Q: The target is Thioredoxin-2: MTLARDADGPQLSRDEVDRLEGPVLLEFGASWCGHCQSLAPGLARLVDEHTEVRFIWVEDGPGRPLGRSFRVKLWPTLVFLKGGKVVEQLARPSLEQARRGFEALGEA

The starting binder is a nanobody: QLQLVESGGGLVQAGGSMRLSCAASRNIRNLEMGWHRQAPGKQRELVAKIYSIFIDYADSVKGRFTISRDNTKNTVYLQMNSLKVEDTAVYYCAALGPYGEDPYWGQGTQVTVSS

This is the structural model for those sequences.
């Protein structure tokens, strides 16, 4: 079974992301990225703890417009949004920093 | 731990319709959910998958099958229309977390399409 984050699948445009309602977490990365793989188990648990938050993995790379629109420079980068507005953007976060991102969504 | 229970299979005439359901024991909002099938003597193959807003189908079922889900009921559906004899298989529900752990599988439900 192949995850939705596979590189050849469709990718949301920035306008589509901006129109998503409710709390959203985007994770920009690549399946081969070591930092992404290291964060994955802890982030998966946080995602399971916050079931109201829509989680979307976004494959990123050169020439990929969604990551460029958020000025993503490092993988993984977490972008926390509510009602299309960025609440928090974290490059290569620790798990504690990611947890604080979820908390910021609840406060926004 | 996640448990998946399929239902809705049975016998149907070619050209008919059938809906499969897969009930999950916990919230499935952020999981990739899918239907696979295995005909006798063949390897299991992906039929349809759904993750967040993304849906994908095997070419052999496009236009005839529809995957959907109801997160409030933790349930995934497969609506199968215009059924063909070659759709005969055991249909399995599957779930995969965002980071590639081993998939969870249901026990399967038999779908038999008669001519």
């Amino acid at each position: 079974m192949t995850l939705a984050r596979d590189a050849d699948g469709p990718q949301l445009s920035r306008d589509e992301v901006d129109r998503l309602e409710g709390p959203v977490l985007l994770e920009f990365g690549a399946s081969w990225c070591g930092h992404c793989q290291s964060l994955a188990p802890g982030l998966a648990r946080l995602v399971d703890e916050h079931t109201e938050v829509r989680f979307i993995w976004v494959e990123d790379g050169p020439g990929r417009p969604l990551g460029r629109s958020f000025r993503v420079k490092l993988w993984p980068t977490l972008v926390f949004l509510k009602g299309g507005k960025v609440v928090e953007q974290l490059a290569r976060p620790s798990l504690e920093q990611a947890r604080r991102g979820f908390e910021a969504l609840g406060e926004a | 731990q996640l448990q998946l229970v399929e239902s809705g299979g049975g016998l149907v005439q070619a050209g008919g319709s059938m809906r499969l359901s897969c009930a999950a024991s916990r919230n499935i909002r952020n999981l990739e959910m899918g239907w696979h099938r295995q005909a006798p003597g063949k390897q299991r193959e992906l039929v349809a998958k759904i993750y967040s807003i993304f849906i994908d189908y095997a070419d052999s079922v496009k236009g005839r099958f529809t995957i959907s889900r109801d997160n409030t009921k933790n349930t995934v559906y497969l609506q199968m229309n215009s059924l063909k004899v070659e759709d005969t298989a055991v249909y399995y529900c599957a779930a995969l977390g965002p980071y590639g752990e081993d998939p969870y599988w249901g026990q399967g439900t038999q779908v038999t399409v008669s001519s």

How does it sit, numbering each chain sequentially?

A: All structures and outcomes here are computed, and none has been measured. In CDR1, N30 hydrogen-bonds to the backbone of target V53 and F55, R26 pairs with target D48, and R29 lies near the like-charged target R54. In CDR2, I53 and F54 meet target L12. In CDR3, Y99 nestles between a target helix and strands, hydrogen-bonding to target E27.

Q: Could you help me understand how Y51→F, S52→G, A94→G and P98→S affect recognition?

A: Predicted recognition suffers. Originally, Y51 and S52 graze the strand around target I56, A94 has no steady contact, and P98 rests on target F55 while its backbone bonds to target R5. The mutant cannot be placed reliably, so no single swap takes the blame.

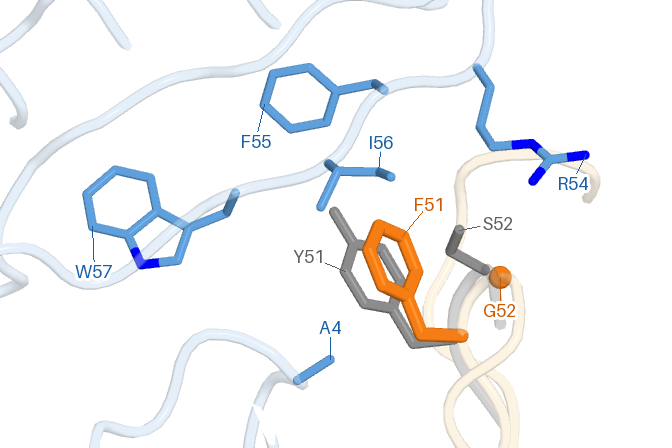
Y51→F and S52→G overlaid on the earlier pose near target A4 and R54 to W57, with old side chains gray, new ones orange and target residues blue. In every panel, a dashed line is a polar contact in that particular model; the text counts only contacts that most of the models share.

Q: If we introduce G34→E, K49→G, Y51→G and P98→N, should we expect improvement?

A: No, expect a decline. G34 has no steady contact, but K49 bonds to the backbone of target T2, and Y51 and P98 border target F55. Stripping side chains may remove support, though the new pose is uncertain.

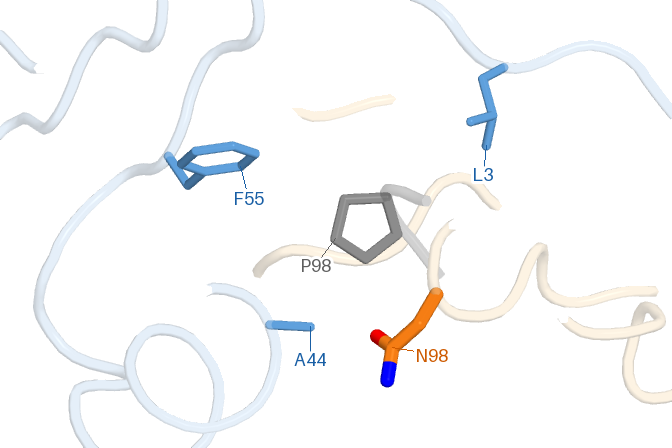
P98→N overlaid on the earlier pose, near target L3, A44 and F55.

Q: Characterise the effect of G97→R.

A: Unfavourable: modelled binding suffers. G97 has no regular partner, and the mutant has no dependable pose, so contacts leave this unexplained.

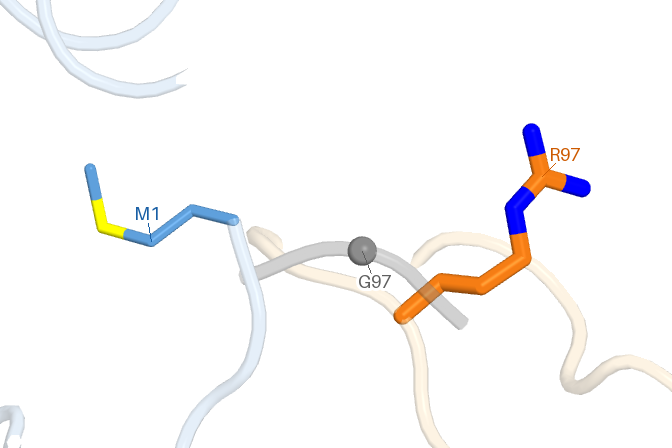
G97→R with target M1.

Q: What does N27→S do to binding?

A: It weakens predicted binding. N27 leans on target T51, which the shorter serine might not reach, but the mutant's placement is unresolved.

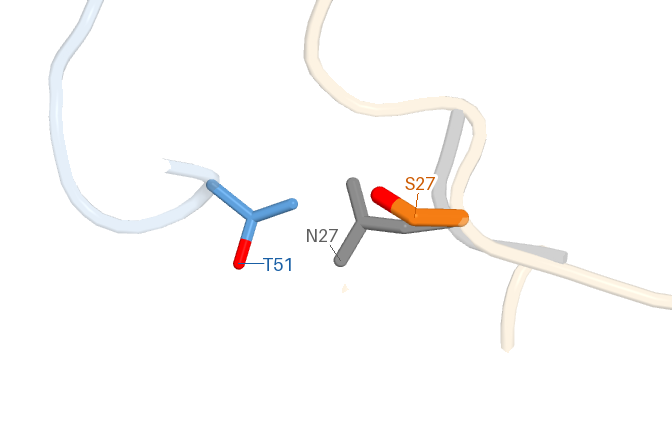
N27→S overlaid on the earlier pose, beside target T51.

Q: How do R26→Y, N27→E, L96→M and G97→K affect recognition?

A: Computed recognition suffers, so the starting design remains the incumbent. Tyrosine cannot keep R26's salt bridge to target D48, and the swaps at 27 and 96 alter residues touching target T51 and L3. Without a trustworthy pose, these are only possible causes.

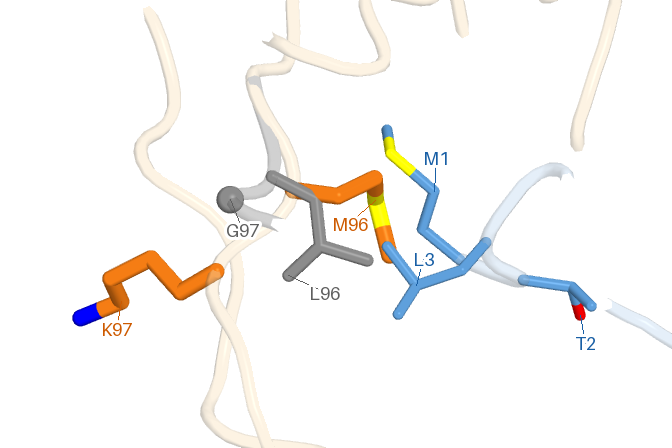
L96→M and G97→K overlaid on the earlier pose, near target M1, T2 and L3.

Q: Should we expect improvement from R29→F, L31→D, G97→R and G100→A?

A: Yes, a large improvement is expected, and this mutant becomes the incumbent. F29 lies against target V53 and R54, replacing a likely charge repulsion with packing, while R97 forms a salt bridge with target D48. D31 and A100 have no steady partners. Binder S52 gains a hydrogen bond to target R54, and P98 loses its bond to target R5. F29 and R97 are plausible contributors, but G97→R alone scores worse, so any benefit from it apparently depends on its companions.

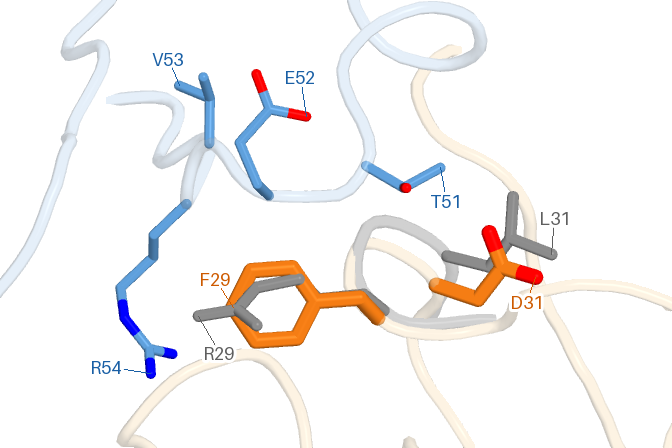
R29→F and L31→D with target T51 to R54.

Q: Characterise Y51→R on that background.

A: Unfavourable: predicted binding drops. Y51 touches target A4 and hydrogen-bonds to the backbone of target W57. Arginine only skims target L3 and W57, suggesting that a flexible, charged chain cannot stand in for the phenol ring.

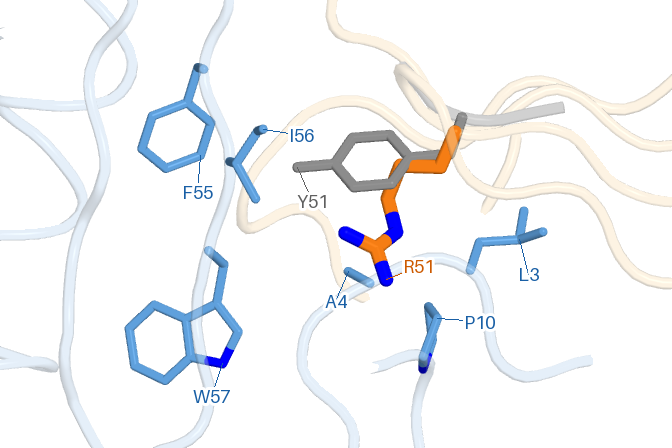
Y51→R with target L3, A4 and W57.

Q: What do F29→Y, S52→T, F54→L and I55→W do?

A: They greatly weaken modelled binding. Y29 keeps F29's partners, L54 meets target P10, Q11 and L12, and W55 just brushes target P10. T52 trades the hydrogen bond to target R54 for packing against target I56. That trade may hurt, but so much contact survives that the size of the drop is unexplained.

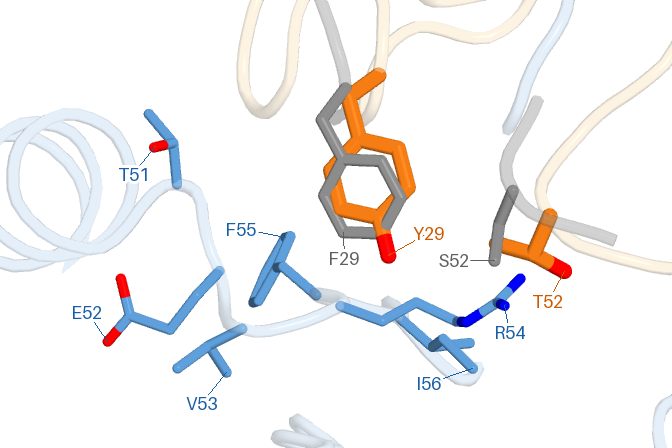
F29→Y and S52→T with target V53, R54 and I56.

Q: I wonder how Y99→M affects recognition.

A: Predicted recognition looks essentially the same, and Y99 stays. Methionine gives up the hydrogen bond to target E27 and contact with R5, but keeps target A40, A44 and F55 and adds L43. Hydrophobic filling may matter more here than the polar bond.

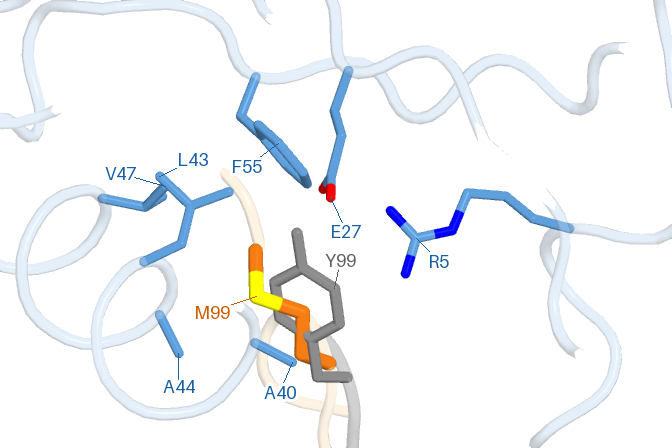
Y99→M with target E27, A40, L43, A44 and F55.

Q: If we introduce D56→E, should the binder improve?

A: No, expect no meaningful change. Neither acid holds a steady target contact here, so the extra length seems to offer nothing.

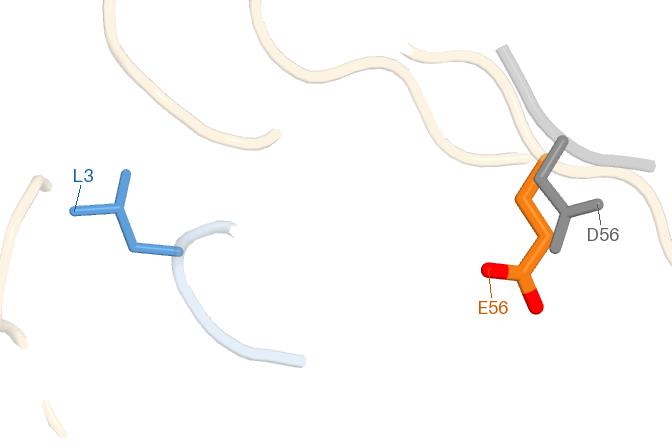
D56→E with target L3.

Q: Characterise the effect of K49→R.

A: Neutral: computed binding is unaltered. Both long, positive side chains lie against target L3. Arginine adds a hydrogen bond to the backbone of target M1, perhaps offset by binder I53 leaving target L20. The incumbent stands.

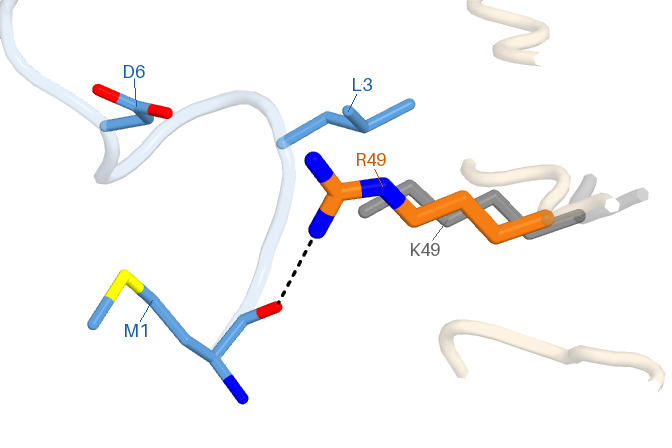
K49→R with target M1, L3 and D6.

Q: What does F54→M do to binding?

A: It strengthens predicted binding and is carried forward. Methionine keeps target P10 but releases L12, which binder I53 takes up, while binder Y51 and S52 settle against target I56. A slimmer, more flexible side chain may let the rest of CDR2 fit more closely.

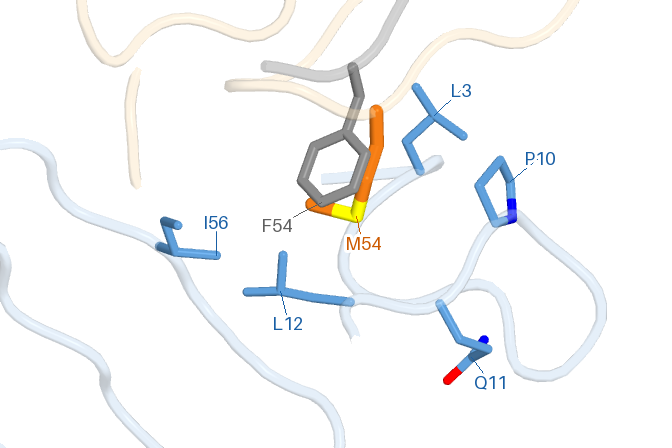
F54→M with target P10, L12 and I56.

Q: Could you explain how E32→H affects recognition?

A: Modelled recognition is about the same, so E32 stays. Histidine still touches target L3 but loses glutamate's hydrogen bonds to the T2 and L3 backbone. New contacts from binder L46 and K49 to the target's first residues may compensate.

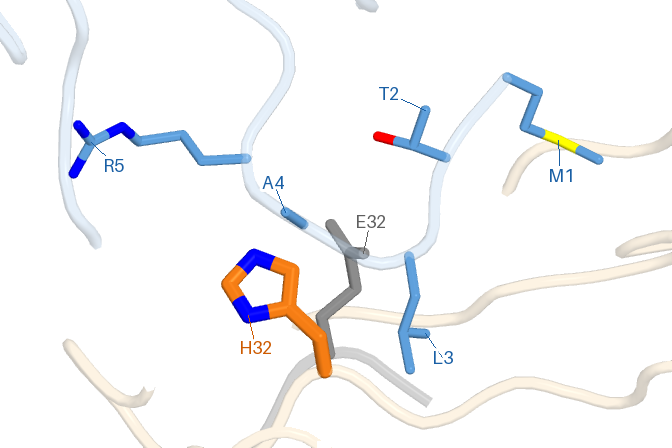
E32→H with target M1 to R5.

Q: Would N30→D, E32→F, Y51→K and D56→F improve the binder?

A: No, expect a steep decline. In the incumbent, N30, E32 and Y51 all hydrogen-bond to target backbone, and D56 touches target P10. Aspartate lacks asparagine's donor group, phenylalanine cannot make those bonds, and lysine removes the ring. Several anchors probably go together, though no reliable pose confirms it.

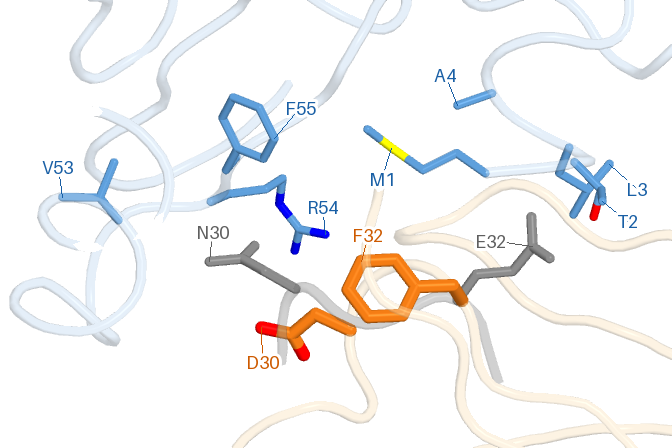
N30→D and E32→F overlaid on the earlier pose, near target T2, L3, V53 and F55.

Q: Characterise the effect of Y51→H.

A: Strongly unfavourable: predicted binding falls sharply. Tyrosine now sits against target L3, A4 and I56 while bonding to the W57 backbone. Histidine merely grazes target F55, so its smaller ring seems to lack the reach.

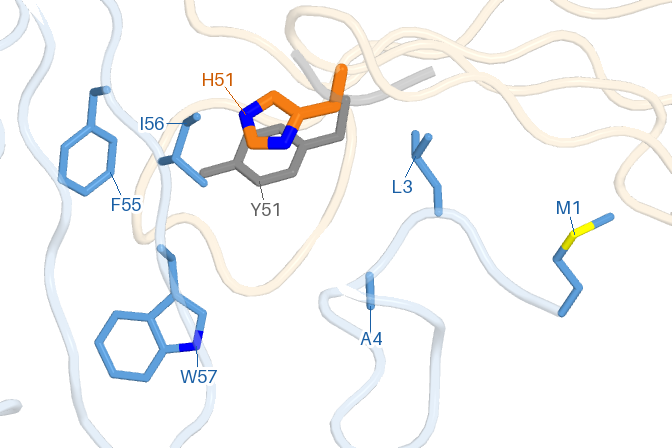
Y51→H with target L3, A4 and F55 to W57.

Q: What does Y51→I do?

A: It greatly weakens computed binding. Isoleucine loses tyrosine's packing and hydrogen bond, hardly reaching target R5, and binder K49, I53 and D56 also shed contacts. Hydrophobicity alone appears insufficient.

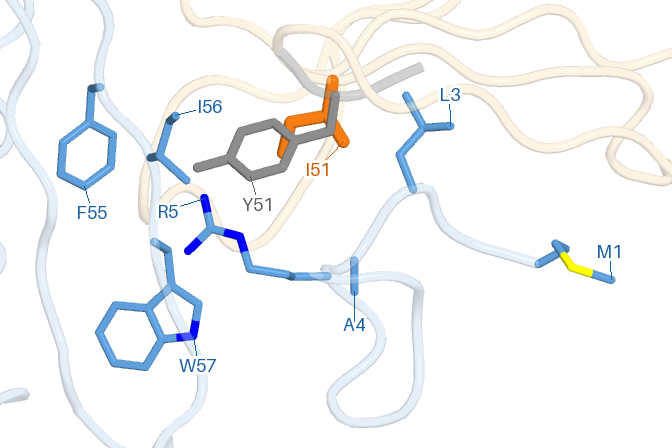
Y51→I with target L3, A4, R5 and W57.

Q: How does L96→V affect recognition?

A: Predicted recognition holds steady, and L96 stays. Leucine touches target M1, whereas the shorter valine has no lasting partner, suggesting that this contact is dispensable.

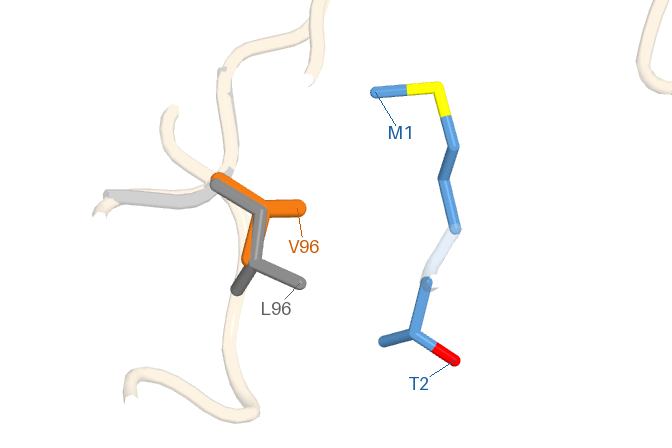
L96→V with target M1 and T2.

Q: Which design comes out best overall?

A: The incumbent carrying R29→F, L31→D, F54→M, G97→R and G100→A, which is predicted to bind far better than the start, with a confidently modelled interface: QLQLVESGGGLVQAGGSMRLSCAASRNIFNDEMGWHRQAPGKQRELVAKIYSIMIDYADSVKGRFTISRDNTKNTVYLQMNSLKVEDTAVYYCAALRPYAEDPYWGQGTQVTVSS

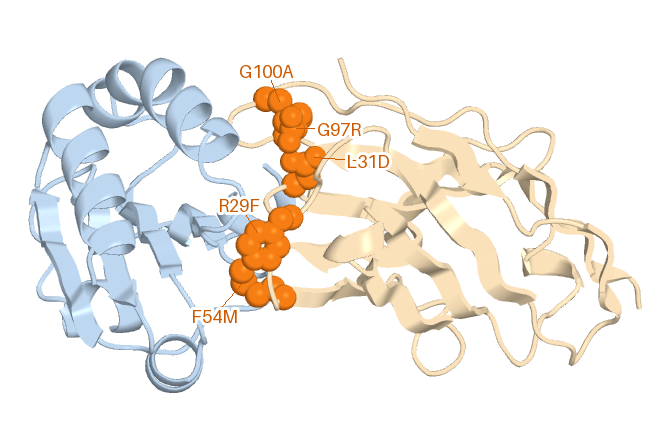
The final complex, with the target pale blue, the binder pale orange and side chains differing from the start as orange spheres.

Q: What does this target want from a binder?

A: The predictions favour side chains that hydrogen-bond to the target backbone from V53 to W57 while packing alongside it: asparagine at binder position 30 and, most clearly, tyrosine at 51. They favour phenylalanine at 29 beside target R54 and arginine at 97 facing target D48, though these are supported only as part of a combination. At 54, methionine suits the loop around target P10 better than phenylalanine does. Position 99 takes either tyrosine or methionine against target A40, A44 and F55, while 32, 49, 56 and 96 each tolerate the single swap tried.

They argue against replacing Y51 with charged, shorter or purely aliphatic side chains, and against removing several backbone hydrogen bonds at once. More tentatively, they disfavour shortening binder N27 or leaving a positive charge beside target R54.